Scientist: The surface this binder covers is a largely hydrophobic patch, formed from the target's N-terminal loop and nearby strands and helices. The target is a Malacoplasma exonuclease, possibly DNA polymerase III or one domain of it, and the design is a 69-residue minibinder.

Target sequence: MLKDLFKDRKIVIFDIKTTEEGLDSEILYFAARTYINNEMVSKHNFFIATDKKIPGNIIRKYRITNKKIESEGIDKMSALENMTYIFQDAILFTYNGDNFVFPLLEKIYKECGYNLQISEIDALKLAKQIIGFDDDISLEELATKLGVRYEEERLLGSPYTTMVLEKIWFRLKSFIIS

Starting binder: SEERDIAILMAAFSGLQAFPEFRAAYEEKARQYKKAHGIPEDDNSLPQNPDFQREFYRFLIEKGLVVPQ

A model of the two together, with the target as the first chain:
Amino acid sequence: MLKDLFKDRKIVIFDIKTTEEGLDSEILYFAARTYINNEMVSKHNFFIATDKKIPGNIIRKYRITNKKIESEGIDKMSALENMTYIFQDAILFTYNGDNFVFPLLEKIYKECGYNLQISEIDALKLAKQIIGFDDDISLEELATKLGVRYEEERLLGSPYTTMVLEKIWFRLKSFIIS
Amino acid sequence: SEERDIAILMAAFSGLQAFPEFRAAYEEKARQYKKAHGIPEDDNSLPQNPDFQREFYRFLIEKGLVVPQ
Repeated sequence: MLKDLFKDRKIVIFDIKTTEEGLDSEILYFAARTYINNEMVSKHNFFIATDKKIPGNIIRKYRITNKKIESEGIDKMSALENMTYIFQDAILFTYNGDNFVFPLLEKIYKECGYNLQISEIDALKLAKQIIGFDDDISLEELATKLGVRYEEERLLGSPYTTMVLEKIWFRLKSFIIS
Repeated sequence: SEERDIAILMAAFSGLQAFPEFRAAYEEKARQYKKAHGIPEDDNSLPQNPDFQREFYRFLIEKGLVVPQ
């Protein structure tokens, strides 16, 4: 399909965990792995401070508690600055980017007086076209379709989601570059 | 198929704008298409136009940026 356009390009595979699924959400956790030419050149993860009560379902699923955020969270402005540095000159790859992650990030950046300028690929949209399905499916179901192992017990406020997305990226990339 | 290749290309379109050669090809083809169809230069809707998508895909093949599957 595409002739080696990703050569020497920075690819940032990332995930965020949020207080809810809507645009009124706050970011609780950021994890990213950065690649150039199939080699990981950096990785980052941090919790982000918030005054919002963390919903019980988020606590149960990811073990992200208000106590953990209080003790380990960095301030929101520092988080945005770190993310901006990480995203610089990169193609961003994440799950459900077009419908949730990037609209939320754009809103949060704008609220803090910044404009987010990015180049991005939505993992779900790309997978739909490559595999040939129309349904909006979960990350777990997408991983299953691509033969990527998904262990829900490893989600524990960790970079595991980013590690799953990393494998999904390389599986999908192999269909794009031939 | 051409339709599948176009769909994959357009699913990755925003990310591919990070590549100068891809972005330049888009800008060149968009300018040509607007001129040929009497579309204002400040129109930003071409990436969503199926006829443009097809012409752009074929243009990328001519440029050697795309190899048909």

How do they meet?

Colleague: The binder's first helix lies across the patch, from target Q129 and I130 past E120 to R9, while its C-terminal tail runs along target M1 and K3. All structures and binding outcomes here are computed, not measured. Each trial mutates the parent, meaning the best design so far, and its mutations carry forward only if it ranks better.

Scientist: What happens in the first trial, with binder mutations I8N, S14N and A18D?

Colleague: Predicted affinity decreases sharply, and no reliable pose emerges. In the parent, I8 rests against target M1, Q129 and I130, S14 against E120, and A18 against I91. Polar groups at positions 8 and 18 may suit those greasy neighbours poorly.

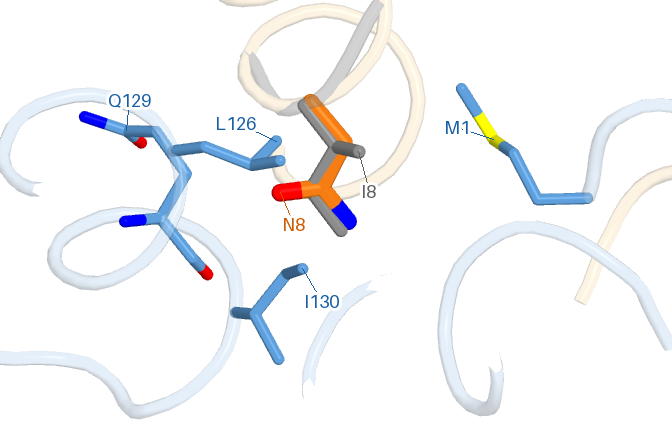
I8N overlaid on the parent's pose near target M1, Q129 and I130, with the old side chain gray, the new one orange and target residues blue. The close-ups each come from a single predicted structure, whose polar contacts are dashed; the description keeps to bonds found in a majority of the models.

Scientist: And I8Q with A18R?

Colleague: That ranks far worse, with the binder's placement uncertain. Glutamine brings an amide to where I8 meets target I130, and arginine needs much more room than alanine beside target I91 and the positively charged R9. Either could be responsible.

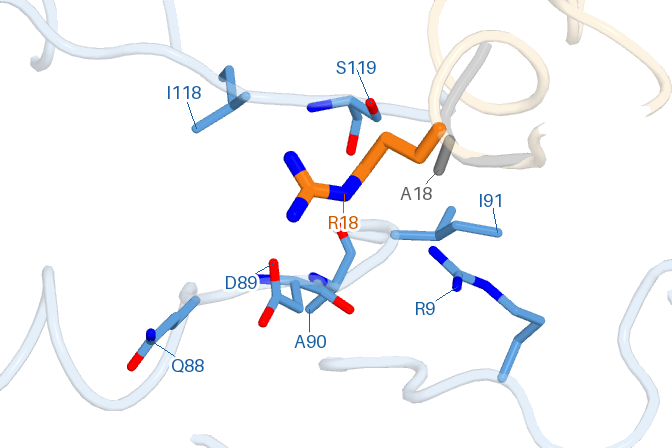
A18R overlaid on the parent's pose, with target R9, D89, I91 and S119.

Scientist: What about A12L, L65I and V67T?

Colleague: Predicted affinity increases, making this the new parent. Binder A12 touches only target I121, whereas leucine also reaches L126 and I176. Both tail positions keep their backbone hydrogen bonds, to target K3 and M1. Elsewhere, binder S14 gains a hydrogen bond to target E120, and binder E21 a salt bridge with K3. Fuller hydrophobic packing at position 12 is a plausible cause, though it isn't tested alone.

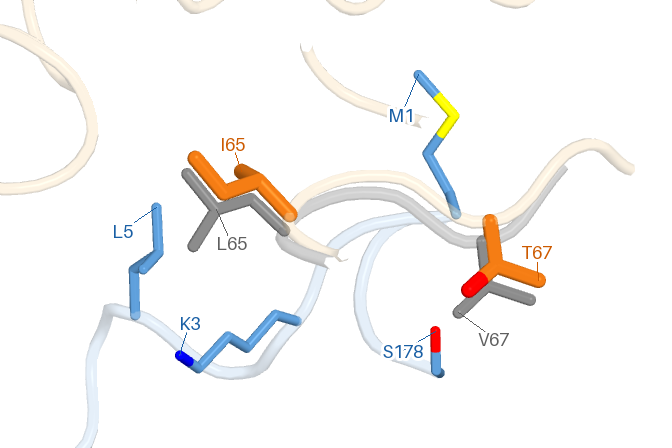
L65I and V67T beside target M1, K3 and L5.

Scientist: How do I8F and F22R fare?

Colleague: They are predicted to diminish binding greatly. There is no dependable pose to read, but a rigid ring may not fit where I8 meets target Q129 and I130, and arginine puts a charge where F22 lies against target L5.

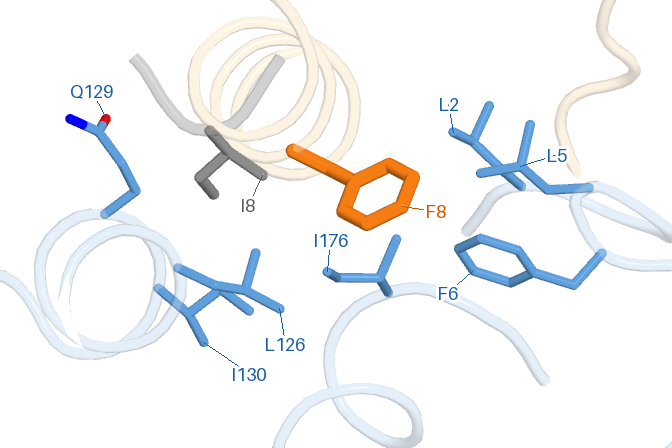
I8F among target L126, Q129, I130 and I176.

Scientist: What comes of R4H, G15R and F19Y?

Colleague: The variant ranks far worse and cannot be placed with confidence. In the parent, R4 and G15 hydrogen-bond to the target backbone at I130 and E120, and F19 nestles among target L5, F6, R9 and I91. Histidine may fall short, arginine may crowd the strand, and tyrosine may bury a hydroxyl.

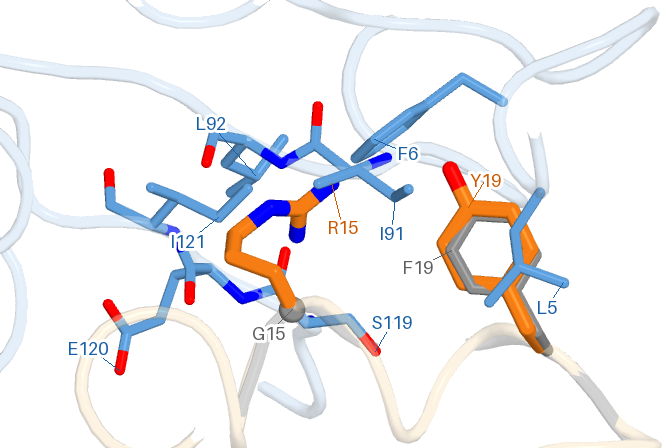
F19Y and G15R overlaid on the parent's pose, near target L5, F6, I91 and E120.

Scientist: And L9V with F19V?

Colleague: This pair is predicted to boost binding greatly, and both carry forward. Binder L9 only grazes target M1 and L2, and V9 makes no lasting contact. V19 keeps target L5 and R9 but gives up F6 and I91. Binder L16 now settles against target L5 and F6, and binder I65 against L5, so the smaller residue may let its neighbours seat better. However, binder D5 and I8 lose target M1, and S14 loses its hydrogen bond, so the contacts explain the gain only partly.

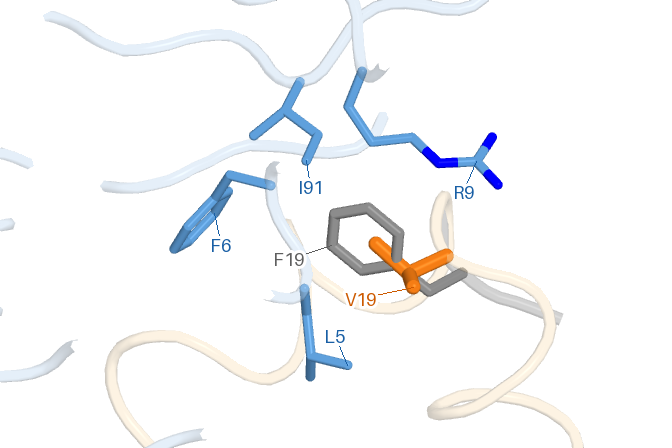
F19V with target L5, F6, R9 and I91.

Scientist: What do L16M and F22H do?

Colleague: Predicted affinity decreases steeply. Both new residues still touch target L5, and M16 keeps F6, but binder L12 loses target I176, V19 loses L5, and E21 loses its salt bridge. Flexible methionine and polar histidine may support this cluster less well, despite new contacts from binder I8 and S14.

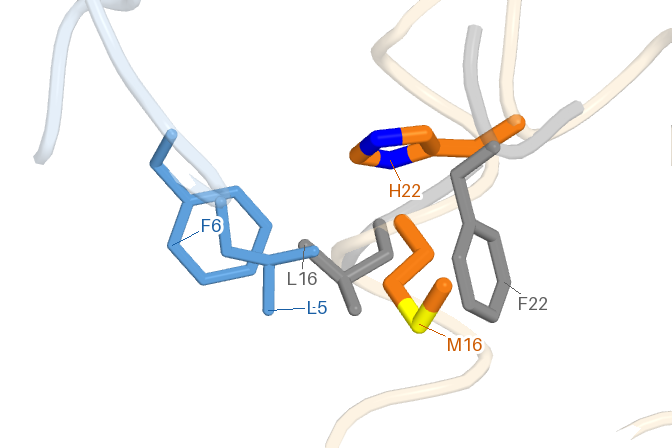
L16M and F22H beside target L5 and F6.

Scientist: How about R4L and V66N?

Colleague: That ranks worse. N66 improves on valine's glancing contact, hydrogen-bonding to the backbone of target M1 and touching L2. But leucine cannot replace arginine's hydrogen bond to the backbone of target I130, and that loss may outweigh the gain.

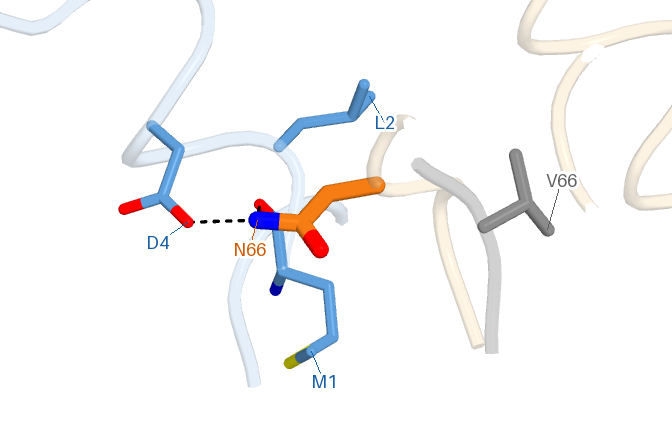
V66N near target M1, L2 and D4.

Scientist: And A18Q with T67V?

Colleague: Predicted affinity is essentially unchanged, so the parent stays. Where A18 only brushes the target, Q18 lies against D89, A90 and I91 and forms hydrogen bonds with R9 and S119. Position 67 keeps its backbone bond to target M1. The cost of stripping water from glutamine may cancel its added contacts.

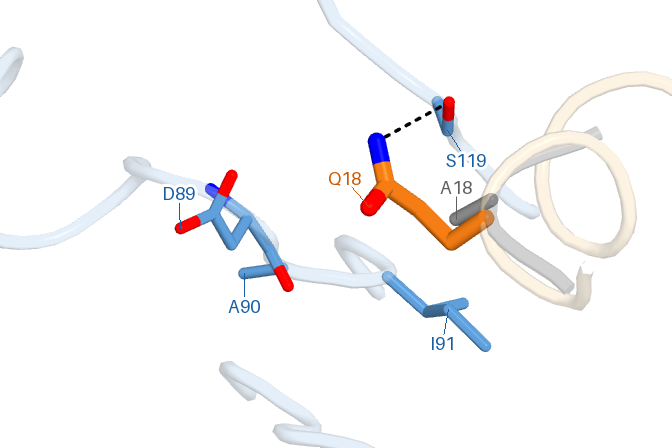
A18Q with target D89, A90, I91 and S119.

Scientist: What is the result of I8V and L12Y?

Colleague: A large decrease in predicted affinity. V8 retains target Q129 and I130, and Y12 adds target L2, F6 and I130 to leucine's partners. Touching more need not mean fitting better: tyrosine may crowd the hollow or bury its hydroxyl, while valine may pack more loosely than isoleucine.

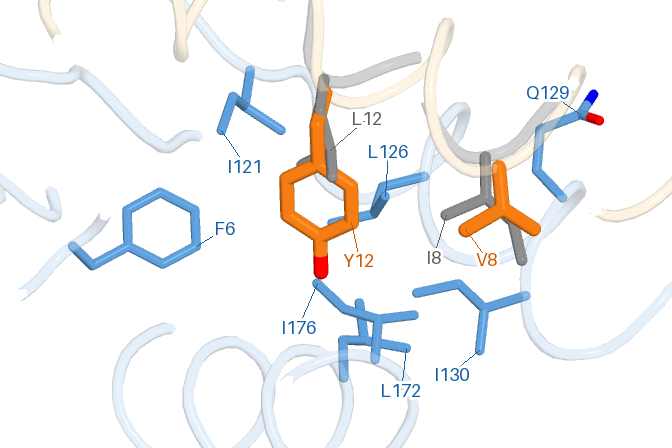
L12Y and I8V among target F6, I121, L126, I130 and I176.

Scientist: Where do G15S and Q17R land?

Colleague: They rank far worse. S15 touches target I91 and I121 but lacks glycine's backbone hydrogen bond to E120, suggesting that even a small side chain holds the helix off the strand. Position 17 loses only a faint contact with target S119.

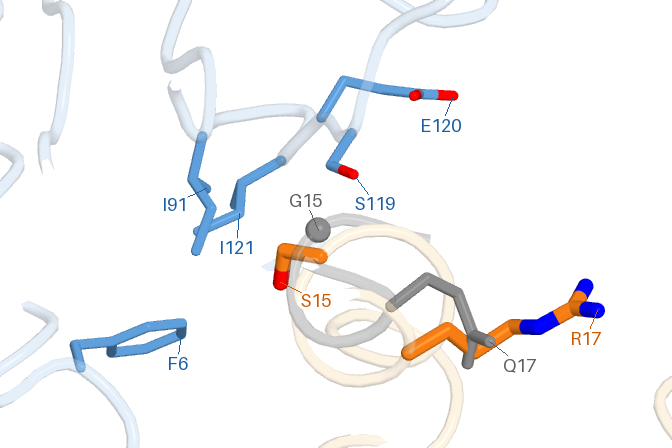
G15S and Q17R near target I91, S119, E120 and I121.

Scientist: What about L16S with I65F?

Colleague: They are predicted to diminish binding. F65 keeps isoleucine's backbone bond to target K3 and its contact with L5. Serine, though, scarcely reaches target L5 and F6, which L16 covers, so lost hydrophobic burial seems the likelier cause.

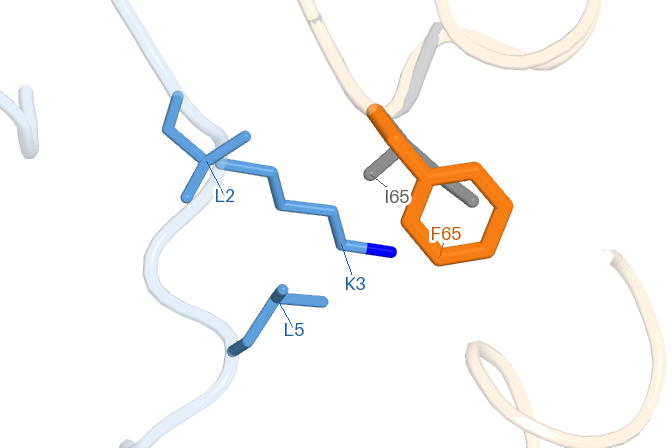
I65F beside target L2, K3 and L5.

Scientist: And A7T, A11Q and G15I together?

Colleague: Predicted affinity decreases greatly, and the binder shifts. Position 15 loses its bond to target E120 and instead meets I121, K125, L126 and Q129, partly taking over A11's site. Binder positions 4, 7 and 8 lose their hold on target Q129 and I130. A branched side chain replacing glycine plausibly pushes the helix out of place.

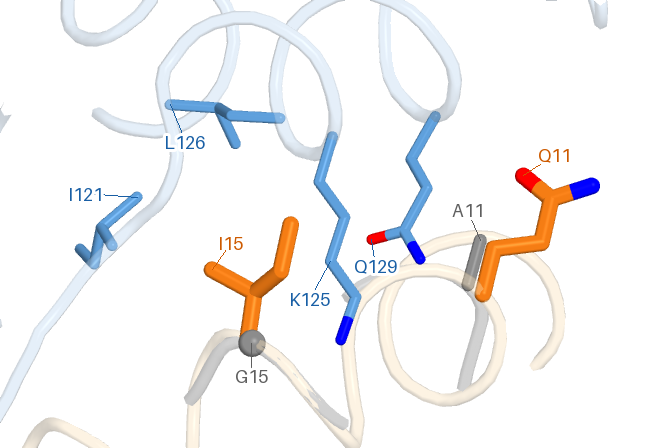
G15I and A11Q with target I121, K125, L126 and Q129, the parent overlaid on the variant's pose.

Scientist: How do A7L and P20E compare?

Colleague: They rank about level with the parent and are not kept. L7 touches target Q129 as alanine does, E20 turns proline's contact with target R9 into a salt bridge, and binder D5 and I8 regain target M1. Salt bridges open to water often add little, which may apply here.

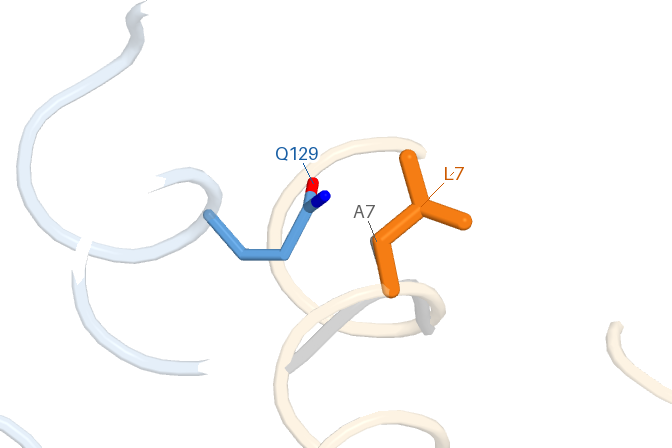
A7L beside target Q129.

Scientist: What follows from A11Q, G15A and G64F?

Colleague: Predicted affinity decreases. Q11 keeps target K125 and L126 and adds Q129, while position 64 still only skims K3. A15 touches target I121 but loses the backbone bond to E120, so a single methyl group may already be too much.

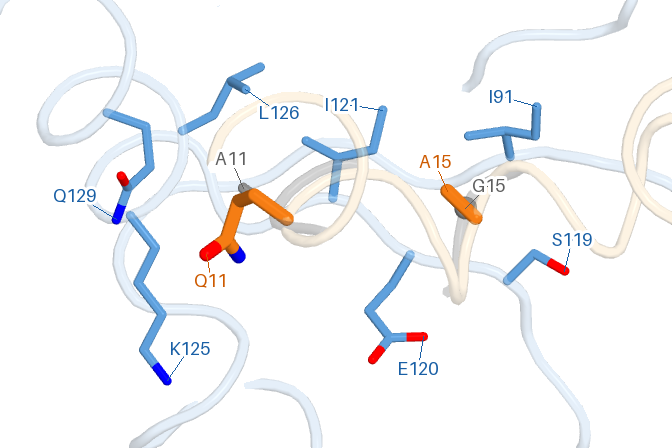
A11Q and G15A near target E120, I121, K125, L126 and Q129.

Scientist: And A7N with G15F?

Colleague: That ranks far worse, with no trustworthy pose. Asparagine's effect on the contact with target Q129 is unclear, but a phenyl ring probably cannot fit where glycine approaches target E120.

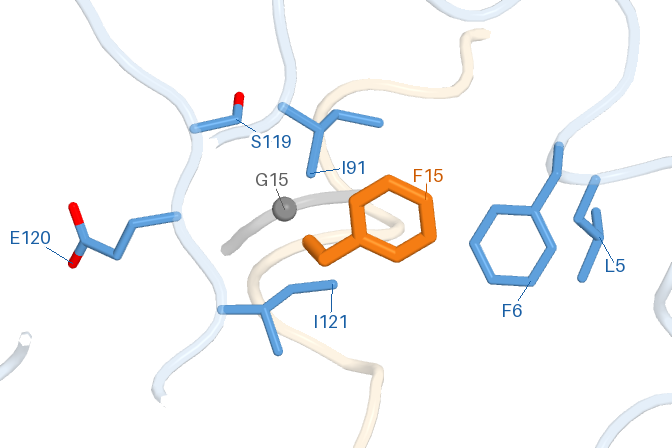
G15F with target I91, S119, E120 and I121.

Scientist: What about L12Q, A18G and Q69A?

Colleague: These are predicted to diminish binding. Q12 keeps target I121 and L126 but loses I176, and its amide likely suits that nonpolar hollow poorly. G18 gains a backbone hydrogen bond to target S119, but A69 lets go of target M1, and binder F22 of L5.

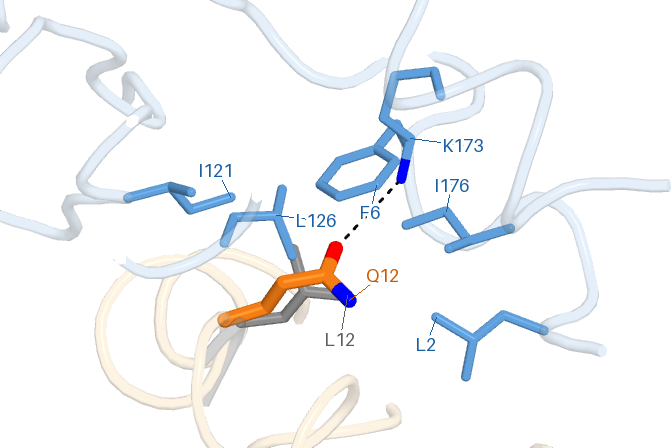
L12Q among target I121, L126 and I176.

Scientist: How do A7Y, V19T and V66S turn out?

Colleague: Predicted affinity decreases sharply, and the pose is too uncertain to show why. Tyrosine adds bulk beside target Q129, threonine brings a hydroxyl to where V19 meets target L5, and serine replaces a valine at the edge of target M1 and L2.

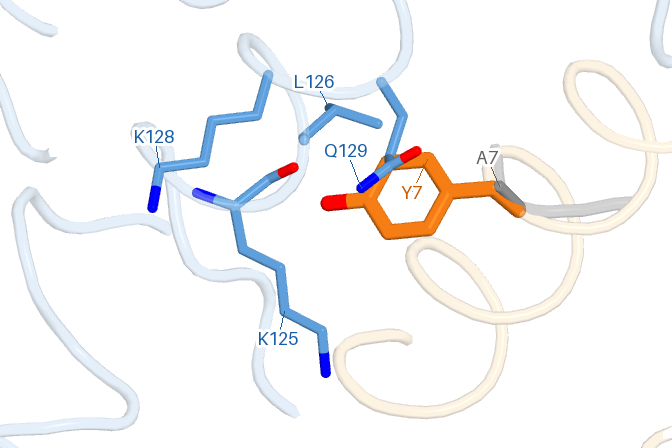
A7Y overlaid on the parent's pose, near target K125, K128 and Q129.

Scientist: Which design is best overall?

Colleague: The one from the sixth trial, carrying L9V, A12L, F19V, L65I and V67T. It ranks far better than the start, and its interface is predicted with confidence.

Its sequence is: SEERDIAIVMALFSGLQAVPEFRAAYEEKARQYKKAHGIPEDDNSLPQNPDFQREFYRFLIEKGIVTPQ

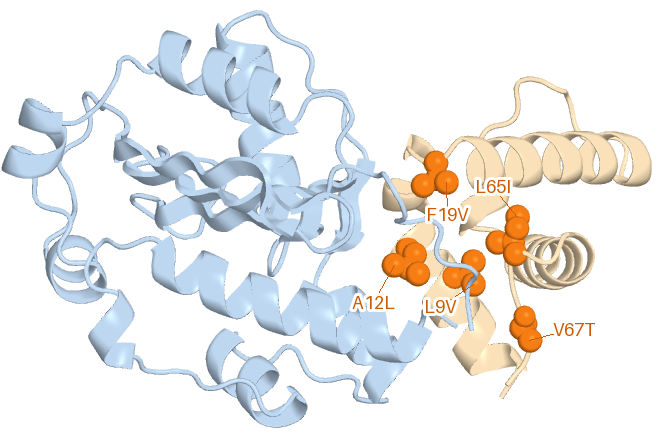
The final complex, with the target pale blue, the binder pale orange and side chains that differ from the start as orange spheres.

Scientist: So what does this target want from a binder?

Colleague: The predictions favor a closely seated helix with moderately sized hydrophobic side chains, though the mutations come in groups, so each preference is an inference. The most consistent is glycine at binder position 15, whose backbone bonds to target E120. Around it, they favor I8 against target Q129 and I130, L12 among I121, L126 and I176, and L16, V19 and F22 over L5. At the ends, they favor R4 bonding to the backbone of target I130, and backbone bonds from positions 65 and 67 to target K3 and M1.

They disfavor any side chain at position 15, polar or aromatic replacements at 8 and 12, and added polarity over target L5. Extra polar contacts from binder positions 18 and 20 bring no clear predicted gain.